Researcher: The binder covers a patch on a bacterial VapC family toxin, from a type II toxin-antitoxin system, where helix ends lead through short loops into neighbouring strands. It is an antibody Fv, numbered sequentially along each chain.

The target sequence is: MILTPDASVLLKWILPGDDEQDTDAALALRDEAVAGILDLVVPQLWIYEVGNTLARRFPDDAEALLASLADFGLAEARLDSNWRRRAVSLSVTYEVAFYDAAYHAVALGLGGVFVTADERYVRRASRAGSISSLRLWRTR

The starting design is: VH: QVQLVQSGAEVKKPGASVKVSCKAFGYTFTSYYIHWVRQAPGQGLEWVGWIHIKKGNTRYAQKFQGRVTMTRDTSISTAYMELSRLRSDDTAVYYCARSPPTVARRYLDYWGQGTMVTVSS VL: DIQMTQSPSSVSASVGDRVTIACQASQSVFNVLNWYQQRPGKAPQLLIYKVSSLQSGVPSRFSGSGSGTDFTLTINSLQPEDFATYYCQQSMYYTATFGGGTKLEIK

The predicted pose of the binder on its target:
Amino acid sequence: MILTPDASVLLKWILPGDDEQDTDAALALRDEAVAGILDLVVPQLWIYEVGNTLARRFPDDAEALLASLADFGLAEARLDSNWRRRAVSLSVTYEVAFYDAAYHAVALGLGGVFVTADERYVRRASRAGSISSLRLWRTR
Amino acid sequence: QVQLVQSGAEVKKPGASVKVSCKAFGYTFTSYYIHWVRQAPGQGLEWVGWIHIKKGNTRYAQKFQGRVTMTRDTSISTAYMELSRLRSDDTAVYYCARSPPTVARRYLDYWGQGTMVTVSS
Amino acid sequence: DIQMTQSPSSVSASVGDRVTIACQASQSVFNVLNWYQQRPGKAPQLLIYKVSSLQSGVPSRFSGSGSGTDFTLTINSLQPEDFATYYCQQSMYYTATFGGGTKLEIK
């Protein structure tokens, strides 16, 4: 199964203790991906979003934290015209931020599942399919 | 520093089984995958499968599904590959190689010396 | 299973030449593509991982590029020690699959 975690999930892999429930779920997802049970694919822009957050919130440690995430070696989807069409459609139809819709569009195009800690996004865009909240995500 | 040392050459008859070992040195064995890759004489590399050392779960190439079993003994830092119902076209050098446990960085950074397995009647 | 196709299957070139080797996947492997060098009688060695990242100790004359389904290994200014067979390898979709190899022969 292919999953697309967004920045809200990825950041919990290196910044545990922010939200105990969601942090535990994010670490479990990471562990299953490391064990080869899940394939993770993200849009190429993921590193810009994570990098911006780390540089703003943790300026002294940002490079080391970003290197730690980069060392996970996430597979990156090419952002082509089909992805662009889907991302715009999601953002316009469900009134969600484009950067969040970018991840959802990757999952839709691959027949995978977008996993996010952003419950507002999930409530607004759940009808599009290929989405799950982080706290409800479970592998079987 | 990092080293994978494999068991010696084997000669087998068709229908038999072979078990090749791969002993790891110089790193935390349970933090990595071990892959098995074979190469028939004069041919290219063929991936057989991997084992996640810590969890013990495996994935095999479809061609070998049902004939290969990959195991490990973490107490002696050793991985094993057993191939059953051997055929003459299983004659090859069998390599073990490790990979980092990242989700997308399953590159094979260190390789064993290879074990020649010859299947002949 | 994902098929990996390399071309050419062999190439003959002179020292100092620029050589390119192509690798094509039957479906997208994203940026999860590696290159290996195998000298005669030796185990393979990792050359490039994640398309374009050079393994430690690999000379800068080696480079990799591509994404999705189409990838290239380039050797600038070929040296005599580059006589070897080169393999691409994908590691997406819970598998690892090698290309058929490209034998580089130096005139």

Modeller: Every structure and binding effect described here is computed, not measured. Binder residues carry a VH or VL label, and unlabelled residues belong to the target.

Researcher: What does VH H52G do in CDR-H2?

Modeller: VH His52 rests against Ala35, at the end of a target helix. With glycine, predicted binding is much weaker, and no reliable pose emerges. Removing the ring probably takes away support for the helix end and loosens the binder's loop.

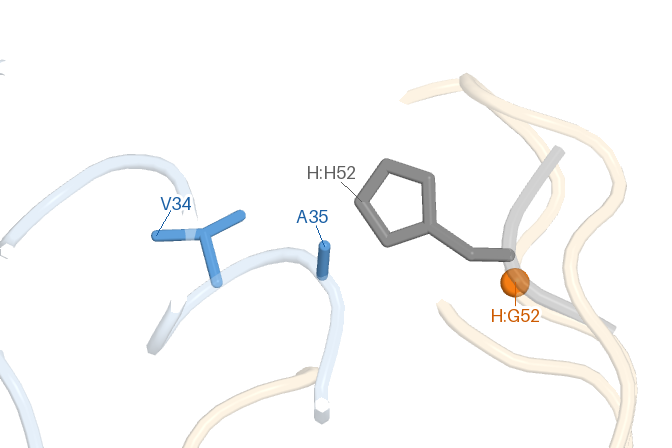
VH H52G beside target Val34 and Ala35, with the old side chain gray, the new residue orange and target residues blue. The close-ups each come from a single predicted structure, whose polar contacts are dashed; only those that persist from model to model count as bonds in the text.

Researcher: And VL F30L, in CDR-L1?

Modeller: VL Phe30 lies across Val41, Ala75, Glu76, Ala77 and Leu110. Predicted affinity falls sharply. The mutant's placement is uncertain, but leucine, though hydrophobic, presumably cannot cover this patch as a flat ring does.

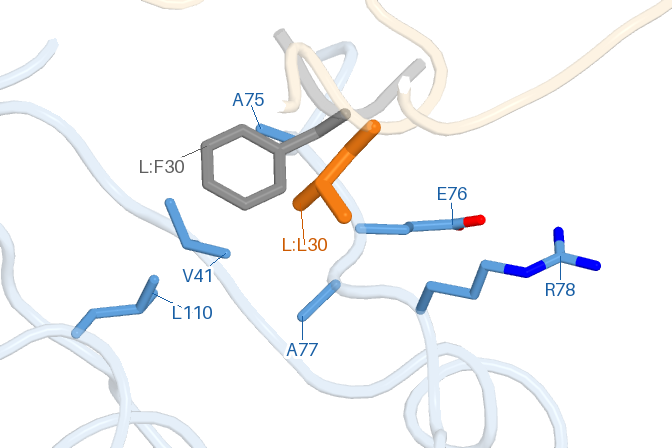
VL F30L overlaid on the earlier pose, near target Val41, Ala75, Ala77 and Leu110.

Researcher: What about VH H52V?

Modeller: This again replaces the histidine touching Ala35, and gives a far poorer predicted binder than the start. No dependable pose is available. Valine branches close to the backbone and may lack the ring's reach.

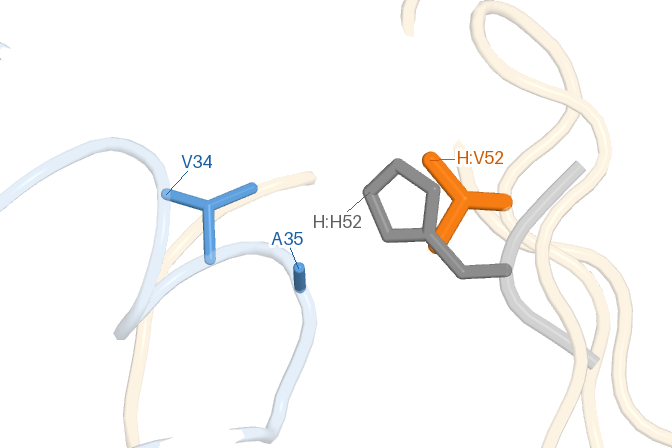
VH H52V beside target Val34 and Ala35.

Researcher: How does VH N57S fare in the same loop?

Modeller: VH Asn57 hydrogen-bonds to the backbone of Ala35. The substitution is predicted to diminish binding. The resulting geometry is unclear, though serine may be too short to keep that bond.

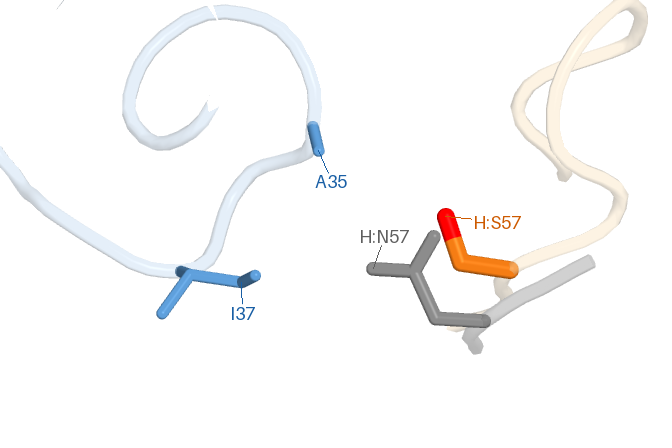
VH N57S near target Ala35 and Ile37.

Researcher: What happens with VL Y93F, in CDR-L3?

Modeller: VL Tyr93 hydrogen-bonds to Asp39 through its own backbone. Phenylalanine is predicted to destabilize the complex greatly, leaving no trustworthy pose. The contacts do not explain this, since that bond does not use the missing hydroxyl.

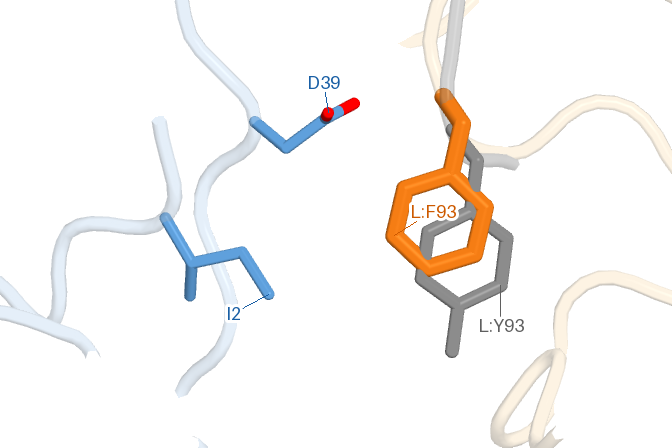
VL Y93F near target Ile2 and Asp39.

Researcher: And VH R105N, in CDR-H3?

Modeller: VH Arg105 has no consistent contact with the target. Predicted affinity rises sharply, and this mutant becomes the running best. The asparagine only grazes Gly73, while VH Arg106 gains a hydrogen bond to the Ala33 backbone and VH Ala104 stops packing against Gly73. Shedding a long, charged side chain with no partner may let the loop settle differently.

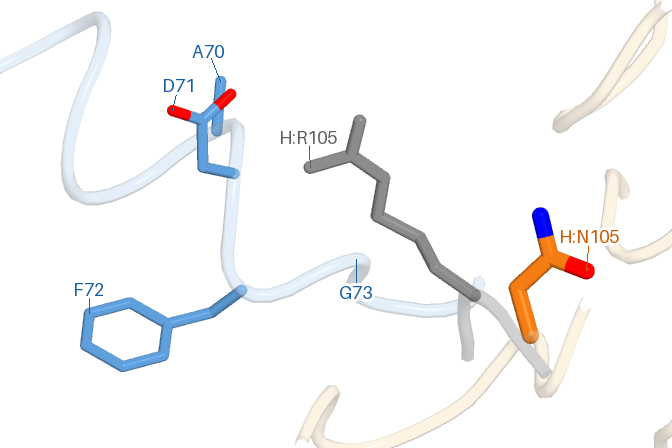
VH R105N near target Asp71, Phe72 and Gly73.

Researcher: With that carried forward, what does VH V103W do?

Modeller: VH Val103 sits among Trp13, Ala33, Leu40, Phe72 and Leu74, and shares a backbone hydrogen bond with Phe72. Predicted binding is far weaker with tryptophan. The mutant cannot be placed with confidence, and the double ring is probably too large for this hydrophobic pocket.

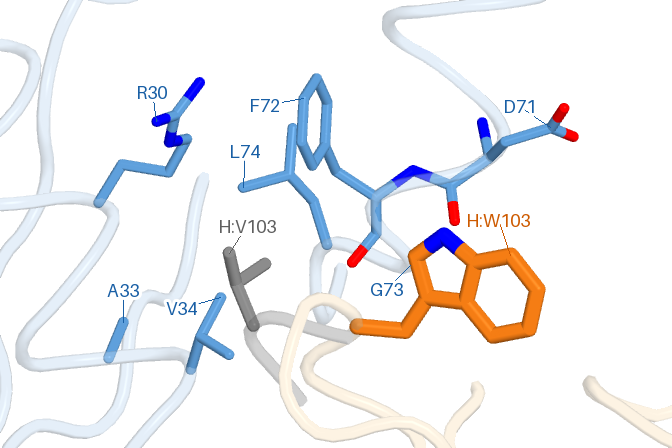
VH V103W overlaid on the earlier pose, near target Ala33, Val34, Phe72 and Leu74.

Researcher: And VH V103F?

Modeller: Replacing the same pocket valine with phenylalanine makes a poorer predicted binder. The ring keeps valine's contacts and adds Arg30 and Val34. However, VH Ala104 loses its backbone hydrogen bond with Gly73, and VH Arg106 loses its bond to Ala33. The extra bulk seems to displace the loop, costing more than the added packing returns.

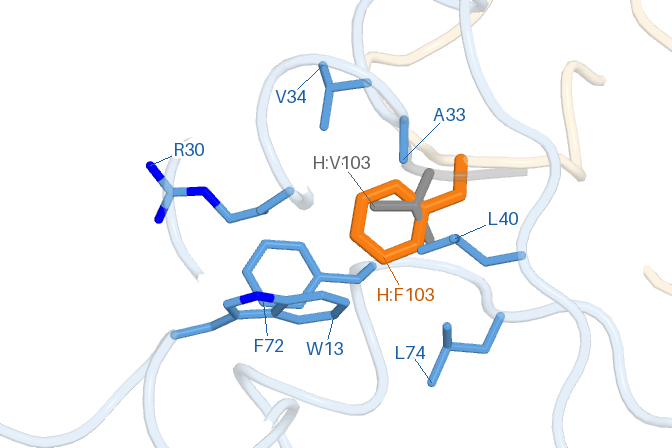
VH V103F among target Trp13, Arg30, Val34, Leu40 and Phe72.

Researcher: What about VL Y94N, in CDR-L3?

Modeller: VL Tyr94 lies against Gly36, Leu38 and Asp39, and hydrogen-bonds to the Met1 backbone. Asparagine is predicted to boost binding, so it joins the running best. It still touches Gly36, and now hydrogen-bonds to that residue's backbone and to Asp39. A compact amide appears to match these polar groups better than a large ring.

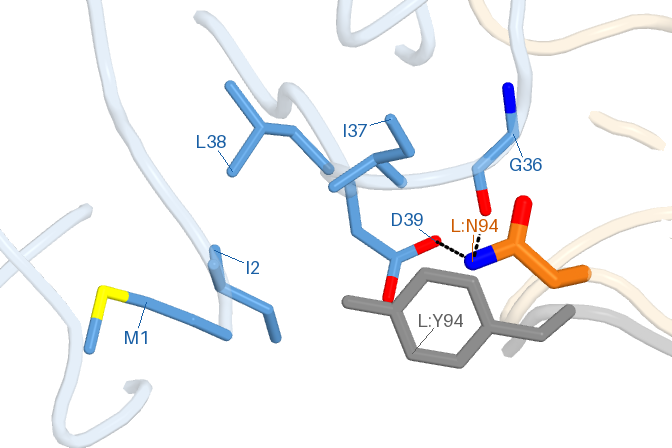
VL Y94N near target Met1, Gly36, Leu38 and Asp39.

Researcher: How does VH Y33N fare in CDR-H1?

Modeller: VH Tyr33 hydrogen-bonds to the Val34 backbone. Predicted affinity is essentially unchanged, and the running best keeps tyrosine. Asparagine only brushes Val34. Elsewhere, VH Trp50 gains contact with Ala35 as VH Lys55 loses it, and VL Asn94 loses its bond to Asp39. Either these shifts offset each other or the tyrosine's bond may contribute little.

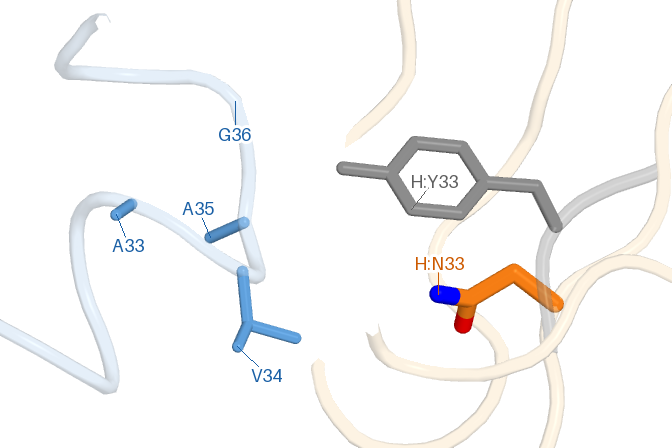
VH Y33N beside target Val34, Ala35 and Gly36.

Researcher: And VH K55I, in CDR-H2?

Modeller: VH Lys55 leans on Ala35. Isoleucine is predicted to diminish binding severely, and yields no reliable pose. That contact alone does not explain the result, since the previous mutant loses it without apparent cost. A branched, uncharged residue might suit the loop poorly.

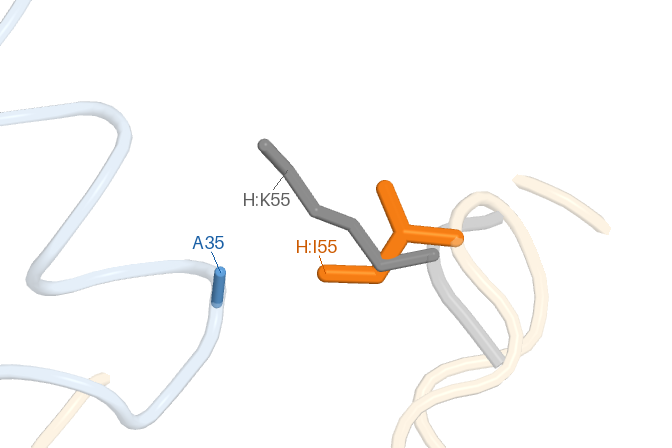
VH K55I overlaid on the earlier pose, beside target Ala35.

Researcher: What does VH H52Y do?

Modeller: In the running best, VH His52 touches Val34. Predicted binding is stronger with tyrosine, which is carried forward. Its ring spans both Val34 and Ala35. Together with the glycine and valine mutants, this suggests that the position needs an aromatic side chain long enough to cover the helix end.

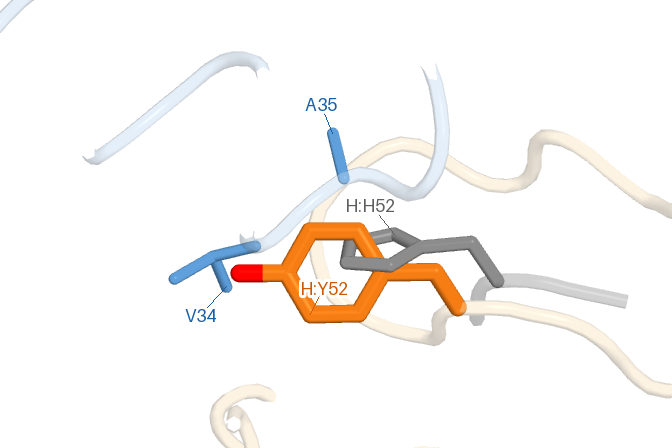
VH H52Y beside target Val34 and Ala35.

Researcher: What happens with VH R106Q, in CDR-H3?

Modeller: VH Arg106 now hydrogen-bonds to the backbones of Ala33 and Val34. With glutamine, predicted affinity falls. The new side chain finds no lasting partner on the target, and VH Lys55 slips off Ala35. Helices expose carbonyl oxygens at their C-terminal ends, which probably favors long, positive arginine over shorter, neutral glutamine.

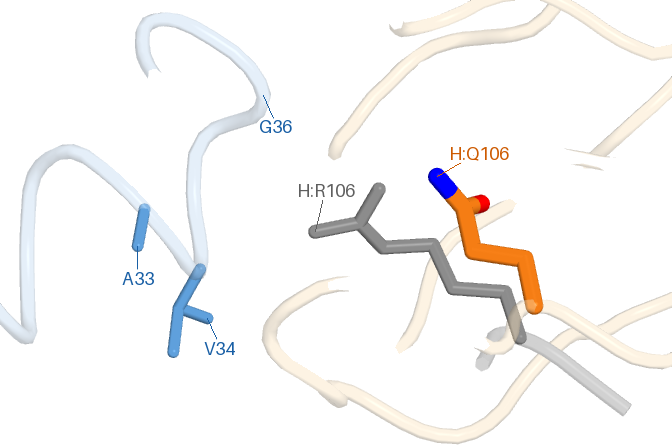
VH R106Q near target Ala33, Val34 and Gly36.

Researcher: And VH V103T?

Modeller: VH Val103 still occupies the pocket of Trp13, Ala33, Leu40, Phe72 and Leu74. Threonine is predicted to stabilize the complex and enters the running best. It gives up Leu74 but keeps the other packing and the backbone bond with Phe72, while its hydroxyl adds a hydrogen bond to the Phe72 backbone. Having nearly valine's shape, it likely gains that bond without crowding the loop.

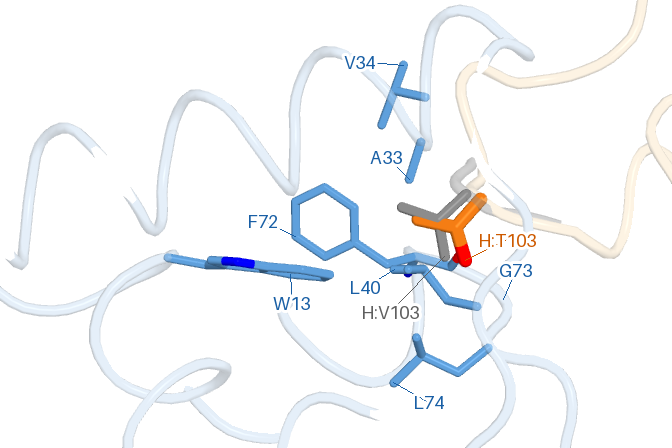
VH V103T among target Trp13, Ala33, Leu40, Phe72 and Leu74.

Researcher: Which design comes out best overall?

Modeller: The one combining VH H52Y/V103T/R105N with VL Y94N. It is a far better predicted binder than the start, and its interface is modelled with confidence.

Its sequence is: VH: QVQLVQSGAEVKKPGASVKVSCKAFGYTFTSYYIHWVRQAPGQGLEWVGWIYIKKGNTRYAQKFQGRVTMTRDTSISTAYMELSRLRSDDTAVYYCARSPPTTANRYLDYWGQGTMVTVSS VL: DIQMTQSPSSVSASVGDRVTIACQASQSVFNVLNWYQQRPGKAPQLLIYKVSSLQSGVPSRFSGSGSGTDFTLTINSLQPEDFATYYCQQSMYNTATFGGGTKLEIK

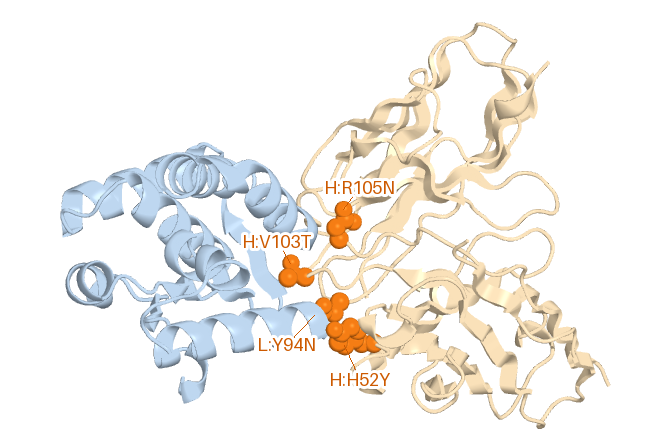
The whole final complex, with the target pale blue, the binder pale orange and side chains that differ from the start as orange spheres.

Researcher: So what does this target want from a binder?

Modeller: The predictions favor well-fitted packing combined with hydrogen bonds to exposed target backbone. In CDR-H3, that means a small, branched residue at VH 103, preferably threonine, with VH Ala104 and VH Asn105 bonding through their backbones to Gly73. Around the helix end at Ala33 to Ala35, they favor tyrosine's ring at VH 52 and hydrogen bonds from VH Asn57 and VH Arg106. The strand surface suits the flat ring of VL Phe30, while Gly36 and Asp39 suit a small amide at VL 94.

They disfavor bulky aromatics at VH 103, arginine at VH 105, and shorter side chains at VH 52, VH 57, VH 106 or VL 30. VH 33 tolerates asparagine. VH Lys55 and VL Tyr93 are best kept, since the substitution tried at each greatly weakens predicted binding for reasons their contacts do not reveal.